Residue replacements in a minibinder against a Thermosulfurimonas protein

The target was the PD-(D/E)XK endonuclease-like domain-containing protein from Thermosulfurimonas.

Target sequence: MRVRIFQQRRALKVLGEMDRERVLGEMAHLALYFLPAFSGVREEVEEAVRRALALYPEPLTERETYFRELTEILFSALSLPAARPFFSPGLRDLREHPFVTVGENGPEGHRPDRIVFLPEGPVVLEYKLSGPSTEHEKQVREYLRGLSAIWGSPVRGYLFYLRPPELREVPL

Starting minibinder sequence: MTAEEFRVVVKTIDEAYRENLEITDLEEMAELLRKEVRKVFPDFDEYREVIDIYINQVLIKMDYKR

Structure prediction before any mutation:
């Protein structure tokens, strides 16, 4: 019985840490949904994070801690020079915009995090708070195939890892 | 809606769009595409939401490429 108490405390700590990481990832996506552009001004990120915290559907403890952490994560990621072209003021973009393809059992829905319309063509951008995985590339590649078929032109795609910041192009 | 039905809807929209590229107004094109789908898909109103998603994604290239 006492041995189980020690193991239970360690298991609860690990589960608490995993839940916090899930919440951070969900809030990062929500904050980026509320971010129309990034001109280098920290206050732009703070406003997006504040809105995400206000609208997050689950009860939160430690809101001030989440605010500071999310602001730092997102400000650092958005300050990555390679990311700047995708968040420039004045760009047309679509955020959480659904699209549909013909699936095996009928219409199949998709919801990319961000599509940015650059002069050289549209770009899909998918955010990840977790580290790299081959499943991330499969998801983006599915978006690229679907959108390029619908639009009849190439669509480029990137994984935007937020912590640490890295922008990785996904080949078609 | 079945995959076969949706393929017909998609083909109808794509063909109608390509045949009417002179239309520059987004709402006018959307109404045309809906009209063409109604001719071939009697359950249009039941599946309007998903059909409008597809129409909208086709119309994005009018807005983007103009």
């Amino acid at each position: 019985m006492r041995v189980r108490i020690f193991q239970q405390r360690r298991a609860l700590k690990v589960l608490g840490e995993m839940d916090r990481e899930r919440v951070l990832g969900e809030m990062a996506h929500l904050a980026l949904y509320f971010l129309p552009a990034f001109s280098g001004v920290r206050e732009e990120v703070e406003e997006a994070v504040r809105r995400a915290l206000a609208l997050y559907p689950e009860p939160l403890t430690e809101r001030e801690t989440y605010f500071r952490e999310l602001t730092e994560i997102l400000f650092s990621a958005l300050s990555l020079p390679a990311a700047r072209p995708f968040f420039s003021p004045g760009l047309r973009d679509l955020r959480e915009h659904p699209f549909v393809t013909v699936g095996e059992n009928g219409p199949e829905g998709h919801r990319p995090d961000r599509i940015v319309f650059l002069p050289e063509g549209p770009v899909v951008l998918e955010y990840k708070l977790s580290g790299p995985s081959t499943e991330h590339e499969k998801q983006v590649r599915e978006y690229l195939r679907g959108l390029s078929a619908i639009w009849g032109s190439p669509v480029r795609g990137y994984l935007f890892y937020l912590r640490p910041p890295e922008l990785r192009e996904v080949p078609l | 809606m079945t995959a076969e039905e949706f393929r017909v809807v998609v083909k109808t929209i794509d063909e109608a769009y390509r045949e009417n590229l002179e239309i520059t107004d987004l709402e006018e094109m959307a109404e045309l595409l809906r009209k063409e789908v109604r001719k071939v898909f009697p359950d249009f109103d039941e599946y309007r939401e998903v059909i409008d998603i597809y129409i909208n994604q086709v119309l994005i290239k009018m807005d983007y490429k103009r």

Nothing here was measured experimentally; all structures and binding effects are computational predictions.

The first candidate, K61L/Y64H, likely won on binding against the starting design. Both positions lay in the binder's third helix. Lys61 had touched only the target's Trp151, whereas leucine also reached Pro122, Leu147 and Ile150, a nonpolar patch that plausibly suited it better than a charged side chain. His64 kept the tyrosine's contact with target Phe117 and its hydrogen bond to the Leu118 backbone. Nearby, binder Val58 gained a contact with target Ile150, and binder Lys65 a hydrogen bond to the Trp151 backbone. The two contributions could not be separated here, and both were carried forward in the current lead.

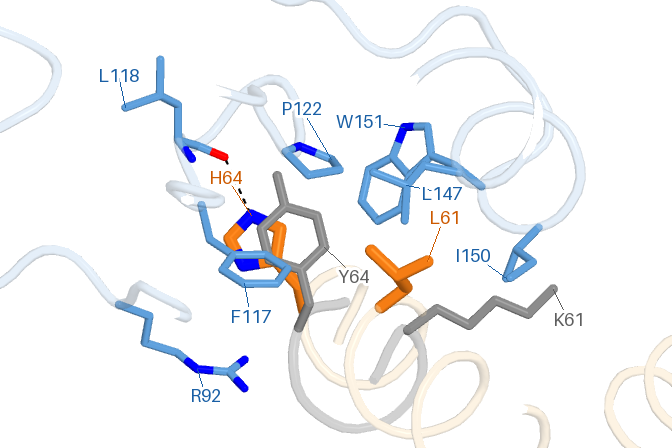
K61L/Y64H near target Phe117, Leu118, Pro122, Leu147, Ile150 and Trp151, with old side chains gray, new ones orange and target residues blue. The close-ups each come from a single predicted structure, whose polar contacts are dashed; the text counts only contacts that most of the models share.

Versus the current lead, Y54R/K65E was probably the weaker binder. Arg54, in the third helix, still lay against target Val100 and Ile150, but Glu65 let go of Trp151 altogether. Binder Gln57 also lost its hydrogen bond to the Val100 backbone. Either these losses or a new charge beside nonpolar residues could have been responsible.

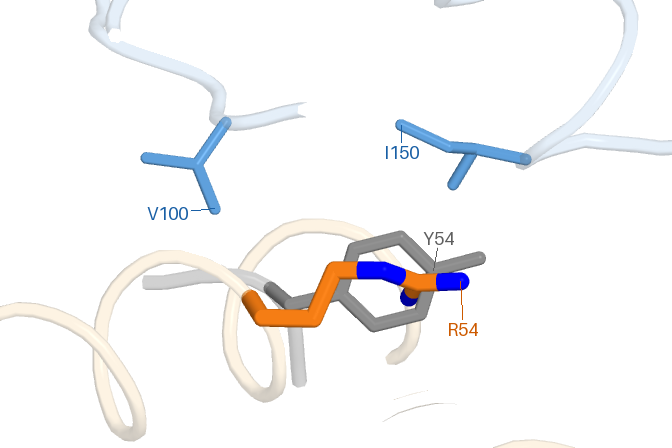
Y54R beside target Val100 and Ile150.

L61F/K65P was predicted to bind the target less strongly than the current lead. The larger Phe61 left target Pro122 and reached across to Leu94, His97 and Phe99, while binder Tyr54 and Val58 came away from target Ile150. Pro65 made no lasting contact, and proline, lacking an amide hydrogen, may also have disturbed the end of the helix.

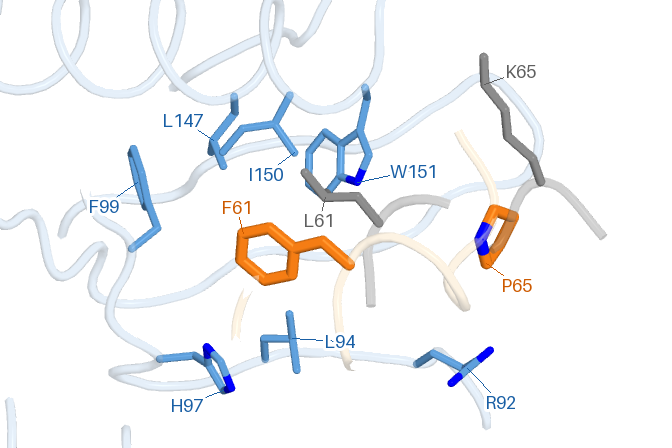
L61F/K65P with target Leu94, His97, Phe99, Leu147, Ile150 and Trp151.

With F6M/Y54F, the binder's predicted affinity fell sharply. Phe6, in the first helix, had covered target Val100, Thr101, Val102 and Pro107; methionine kept only Val102 and Pro107. Phe54 stayed on target Val100 but exchanged Ile150 for Val102. A flexible chain may have covered this strand surface less well than a flat ring, although the pairing left the cause open.

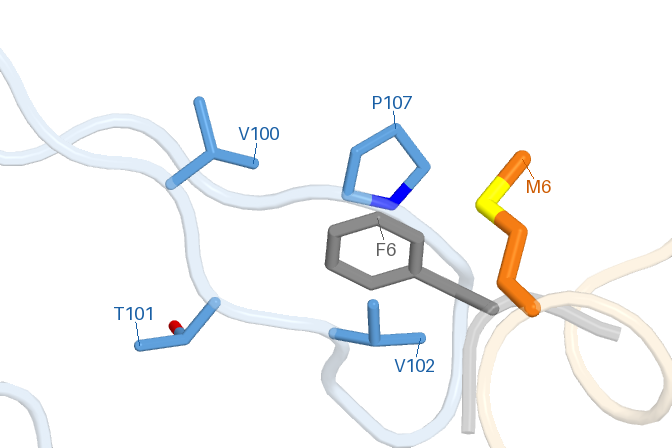
F6M against target Val100, Thr101, Val102 and Pro107.

Next came I53M, and the prediction was essentially no change in binding. Ile53, in the third helix, had rested on target Pro98, Phe99 and Val100, while methionine met only Val100. New contacts from binder Val10 and Gln57 to target Val102 and Val100, respectively, may have compensated. The current lead kept its isoleucine.

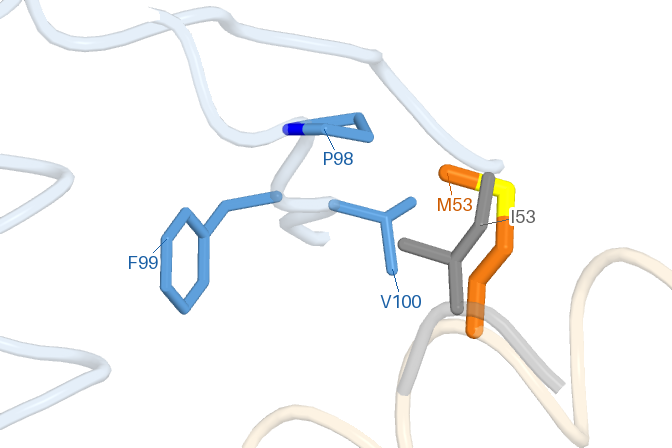
I53M beside target Pro98, Phe99 and Val100.

It seemed from the modelling that V58Q/L61S bound less strongly than the current lead. Gln58 traded a nonpolar contact with target Ile150 for a hydrogen bond to its backbone. The short Ser61 retained only Trp151 from the patch leucine had covered, and binder His64 lost its bond to target Leu118. The new polar interactions apparently did not repay the lost packing.

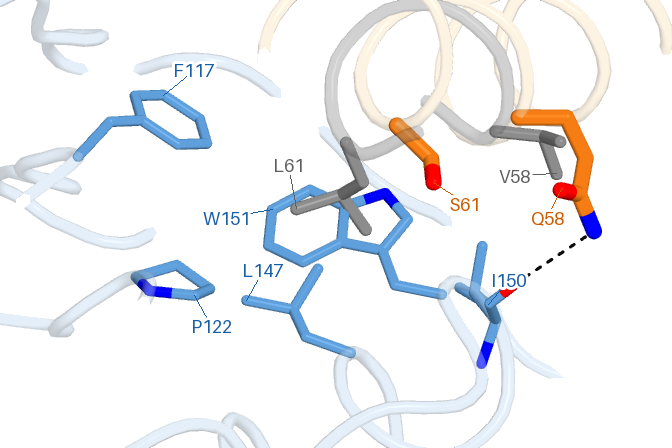
V58Q/L61S with target Phe117, Pro122, Leu147, Ile150 and Trp151.

Against the current lead, D14R/N56D was predicted to win on binding. Asp14, in the first helix, had had no steady partner, but the longer arginine reached target Ala149 and Ile150. In the third helix, Asn56 had only grazed target His97, whereas aspartate, a good acceptor, formed a hydrogen bond with it. Either gain might have outweighed the loss of the salt bridge from binder Asp63 to target Arg92. This candidate became the current lead.

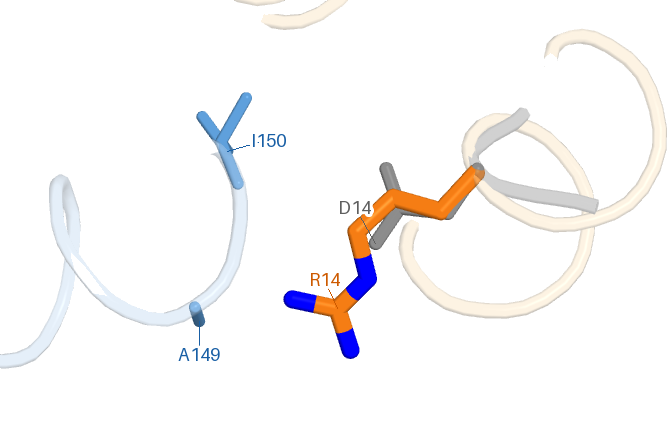
D14R beside target Ala149 and Ile150.

Compared with that design, K65L was expected to be the weaker binder. Leucine still touched target Trp151, but its side chain could not donate lysine's hydrogen bond to the backbone there. Binder Arg14 also slipped off target Ile150. As a lone replacement, this suggested that nonpolar contact was not enough at position 65.

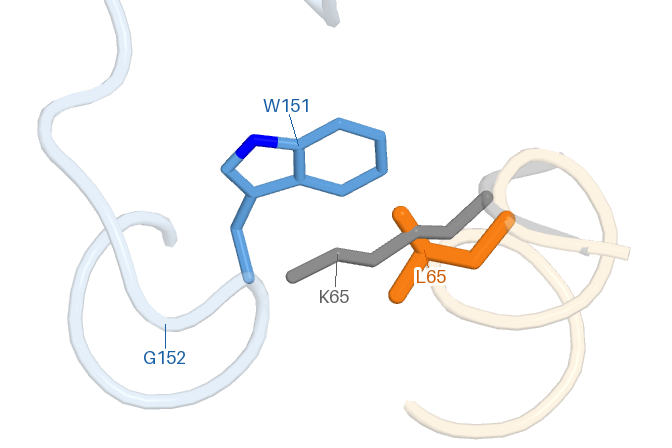
K65L beside target Trp151 and Gly152.

When R14E/V58S was assessed, its computed binding was weaker than the current lead's. Glu14 only brushed target Ala149, and Ser58 scarcely reached Ile150. Binder Leu61 also lost target Leu147, and His64 its bond to target Leu118. Both new side chains were smaller than those they replaced, and probably left this target helix less well covered.

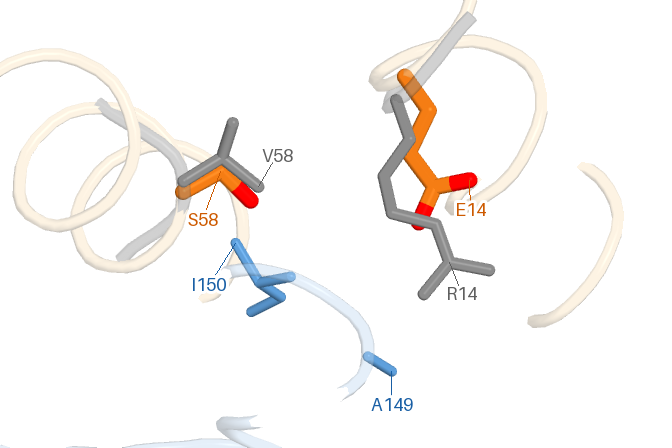
R14E/V58S with target Ala149 and Ile150.

The binder was then modified through I60M/K65S, and its predicted affinity dropped steeply. Ile60, in the third helix, had sat against target Leu94, His97 and Phe117. Met60 gave up Phe117, though its backbone gained a hydrogen bond to target Arg92. Ser65 touched target Trp151 but was apparently too short to keep lysine's hydrogen bond. Losses at both positions may have added up.

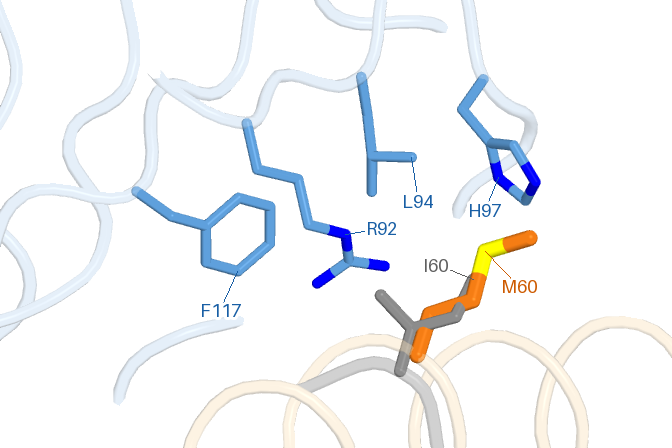
I60M among target Arg92, Leu94, His97 and Phe117.

Y54M followed, and the prediction was reduced binding. Tyrosine had spanned target Val100 and Ile150, linking a strand to a helix, and methionine held neither. The binder shifted: its Phe6 left target Val100 and Pro107, while its Arg7 formed a salt bridge with target Glu104. The tyrosine therefore seemed to help seat the binder as a whole.

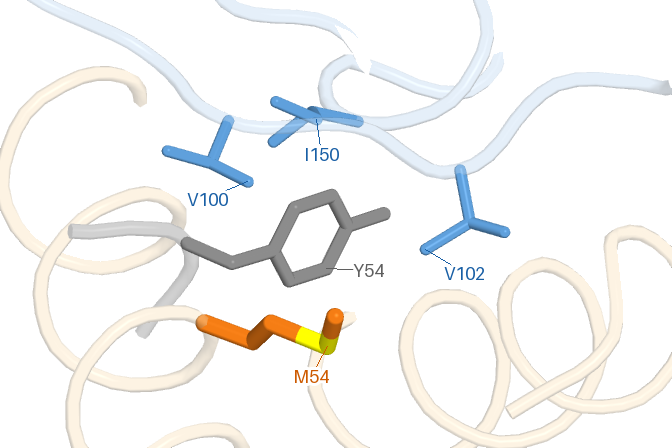
Y54M near target Val100, Val102 and Ile150.

In the modelling, Y54F/Q57E appeared to bind about as strongly as the current lead. Phe54 kept target Val100 but lost Ile150. Glu57, a turn further along the helix, preserved glutamine's contacts with target Phe99 and Ile150 and a hydrogen bond to the Val100 backbone. The first helix's contacts changed much as with Y54M, so that rearrangement alone hardly explained the earlier loss; keeping a ring on Val100 may have mattered. Neither replacement was retained.

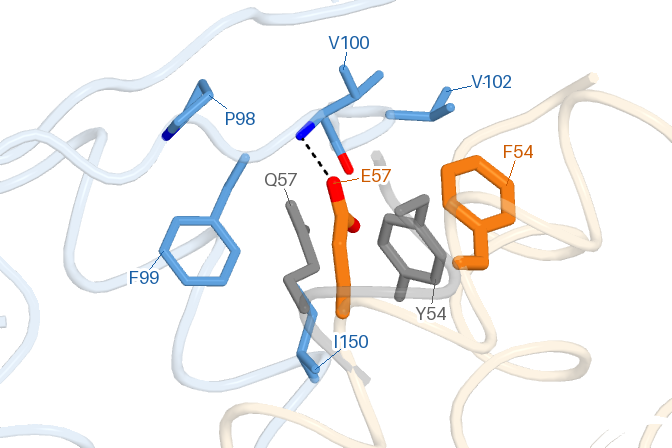
Y54F/Q57E with target Pro98, Phe99, Val100, Val102 and Ile150.

Tried again, now in the design carrying Arg14 and Asp56, F6M/Y54F was predicted to lose on binding by a wide margin. Met6 touched target Val102, Gly106 and Pro107 but again missed Val100 and Thr101, while Phe54 lay on Val100 and Val102. Since Y54F had been tolerated alongside Q57E, suspicion fell mainly on F6M, although it was never tested alone.

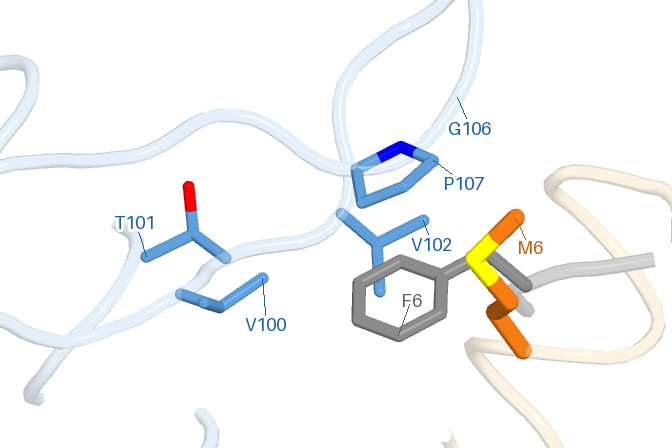
F6M against target Val100, Thr101, Val102, Gly106 and Pro107.

Versus the current lead, R14Y was predicted to be a far weaker binder. Arginine had lain along target Ala149 and Ile150, but the tyrosine candidate could not be placed reliably on the target. A rigid ring may have fitted poorly there, though there were no trustworthy contacts to explain the result.

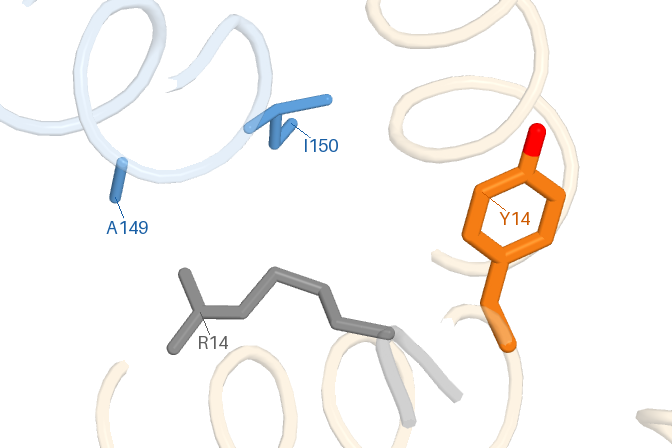
R14Y laid onto the earlier design's pose, beside target Ala149 and Ile150.

T2E/I60Y was computed to bind much less strongly than the current lead. Position 2, in the binder's opening loop, only skimmed target Gly106 before and after. Tyr60 kept target Leu94 and Phe117 but lost His97, while binder His64 lost its bond to target Leu118 and Arg14 its contact with target Ile150. Excess bulk at position 60 was a plausible cause, but an effect of the new glutamate could not be excluded.

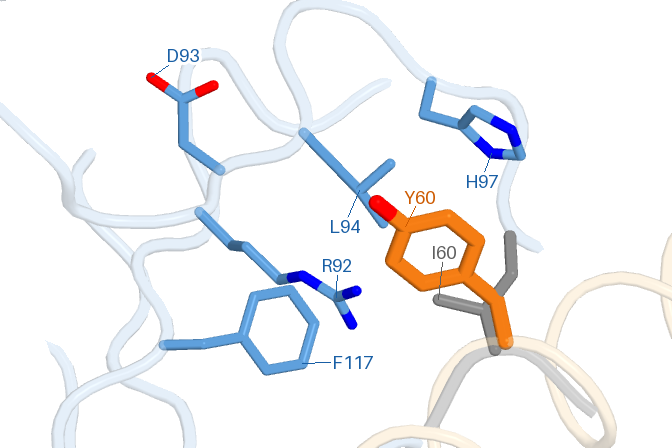
I60Y among target Arg92, Asp93, Leu94, His97 and Phe117.

With Q57M, the predicted affinity rose. Glutamine had touched target Phe99 and Ile150 and hydrogen-bonded to the Val100 backbone. Methionine gave up that bond, kept Phe99 and Ile150, and extended to Leu94 and Leu147. Filling this hydrophobic space between the target's strands and helix was apparently worth more than the polar interaction, even though binder Val50 lost target Val100 and Leu61 lost target Leu147. This candidate became the current lead.

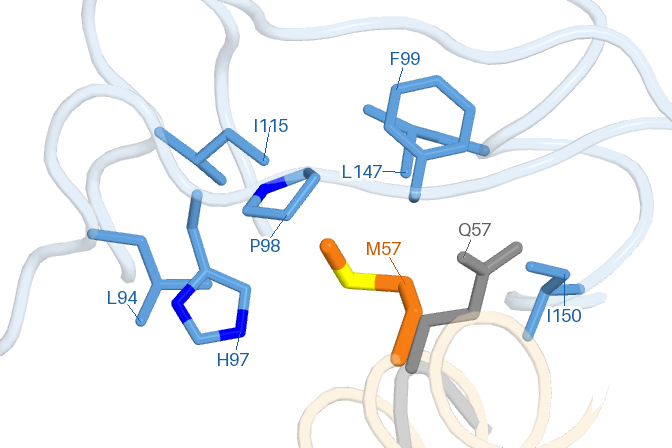
Q57M among target Leu94, Phe99, Ile115, Leu147 and Ile150.

Then came M57Q/L61K, for which the prediction was greatly reduced binding. Both positions had returned to their starting residues. Gln57 recovered its hydrogen bonds but left target Leu94 and Leu147, and Lys61 kept only Trp151, abandoning Phe117, Pro122 and Ile150. The large loss, set against the more ordinary gain from Q57M alone, suggested that Leu61 contributed as well.

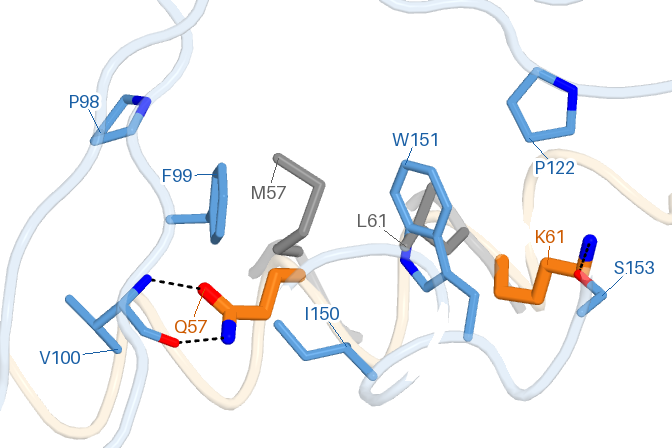
M57Q/L61K with target Phe99, Val100, Pro122, Ile150 and Trp151.

It seemed from the prediction that L61I/K65L bound less strongly than the current lead. Ile61 kept all of leucine's target partners and added Leu147. Leu65 again lacked the hydrogen bond to the target's Trp151 backbone, and binder Met62 lost its contact with that tryptophan. K65L had already been unfavorable alone and could have accounted for the result, leaving the effect of isoleucine unresolved.

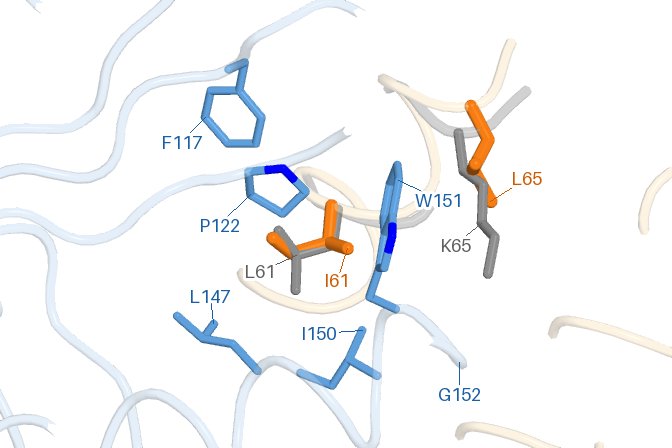
L61I/K65L with target Phe117, Pro122, Leu147, Ile150 and Trp151.

Against the current lead, H64Y was predicted to tie on binding. Either ring lay against target Phe117 and Trp151 and hydrogen-bonded to the Leu118 backbone, so histidine stayed. Although made in a later background, this reversal suggested that the first candidate's gain had come mostly from K61L.

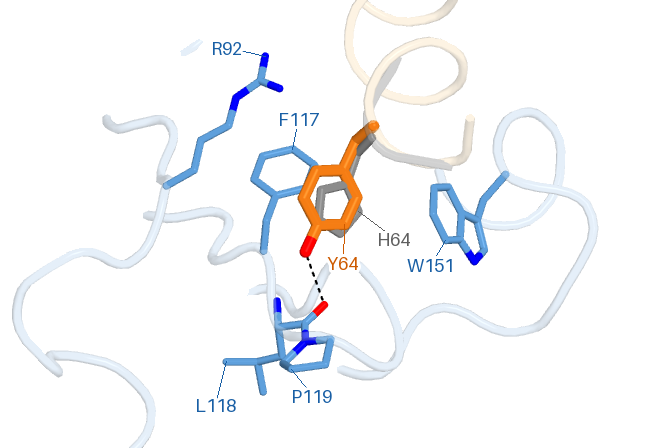
H64Y near target Phe117, Leu118, Pro119 and Trp151.

The best design overall was the Q57M candidate, which carried D14R/N56D/Q57M/K61L/Y64H relative to the start. It was predicted to bind far better than the starting design, and its interface was modelled with confidence.

Final minibinder sequence: MTAEEFRVVVKTIREAYRENLEITDLEEMAELLRKEVRKVFPDFDEYREVIDIYIDMVLILMDHKR

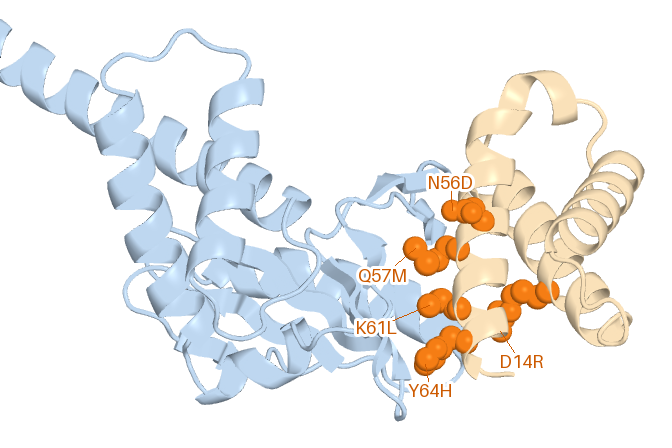
The final complex, with the target pale blue, the binder pale orange and side chains that differ from the start as orange spheres.

For this target, the predictions favored a helix that laid nonpolar side chains into the surface formed by target Leu94, Phe99, Phe117, Pro122, Leu147, Ile150 and Trp151. On the binder, methionine at 57 had the most direct support, followed by leucine at 61. Val58 and Ile60 completed that face, and candidates replacing them fared worse, though always with another change present. Aromatic rings at binder positions 6 and 54 were favored over the strand around target Val100.

At the edges, the predictions favored polar binder residues with suitable reach: lysine at 65 to bond to the target's Trp151 backbone, histidine or tyrosine at 64 to bond to its Leu118 backbone, and the jointly introduced Arg14 and Asp56, facing its helix and His97 respectively. They argued against tyrosine at 14, methionine at 54 and leucine at 65 and, less directly, against methionine at 6, methionine or tyrosine at 60, polar residues at 58 or 61, and phenylalanine at 61. Trading a hydrogen bond for nonpolar contact was favored at position 57, in the middle of the interface, and disfavored at position 65, on its rim.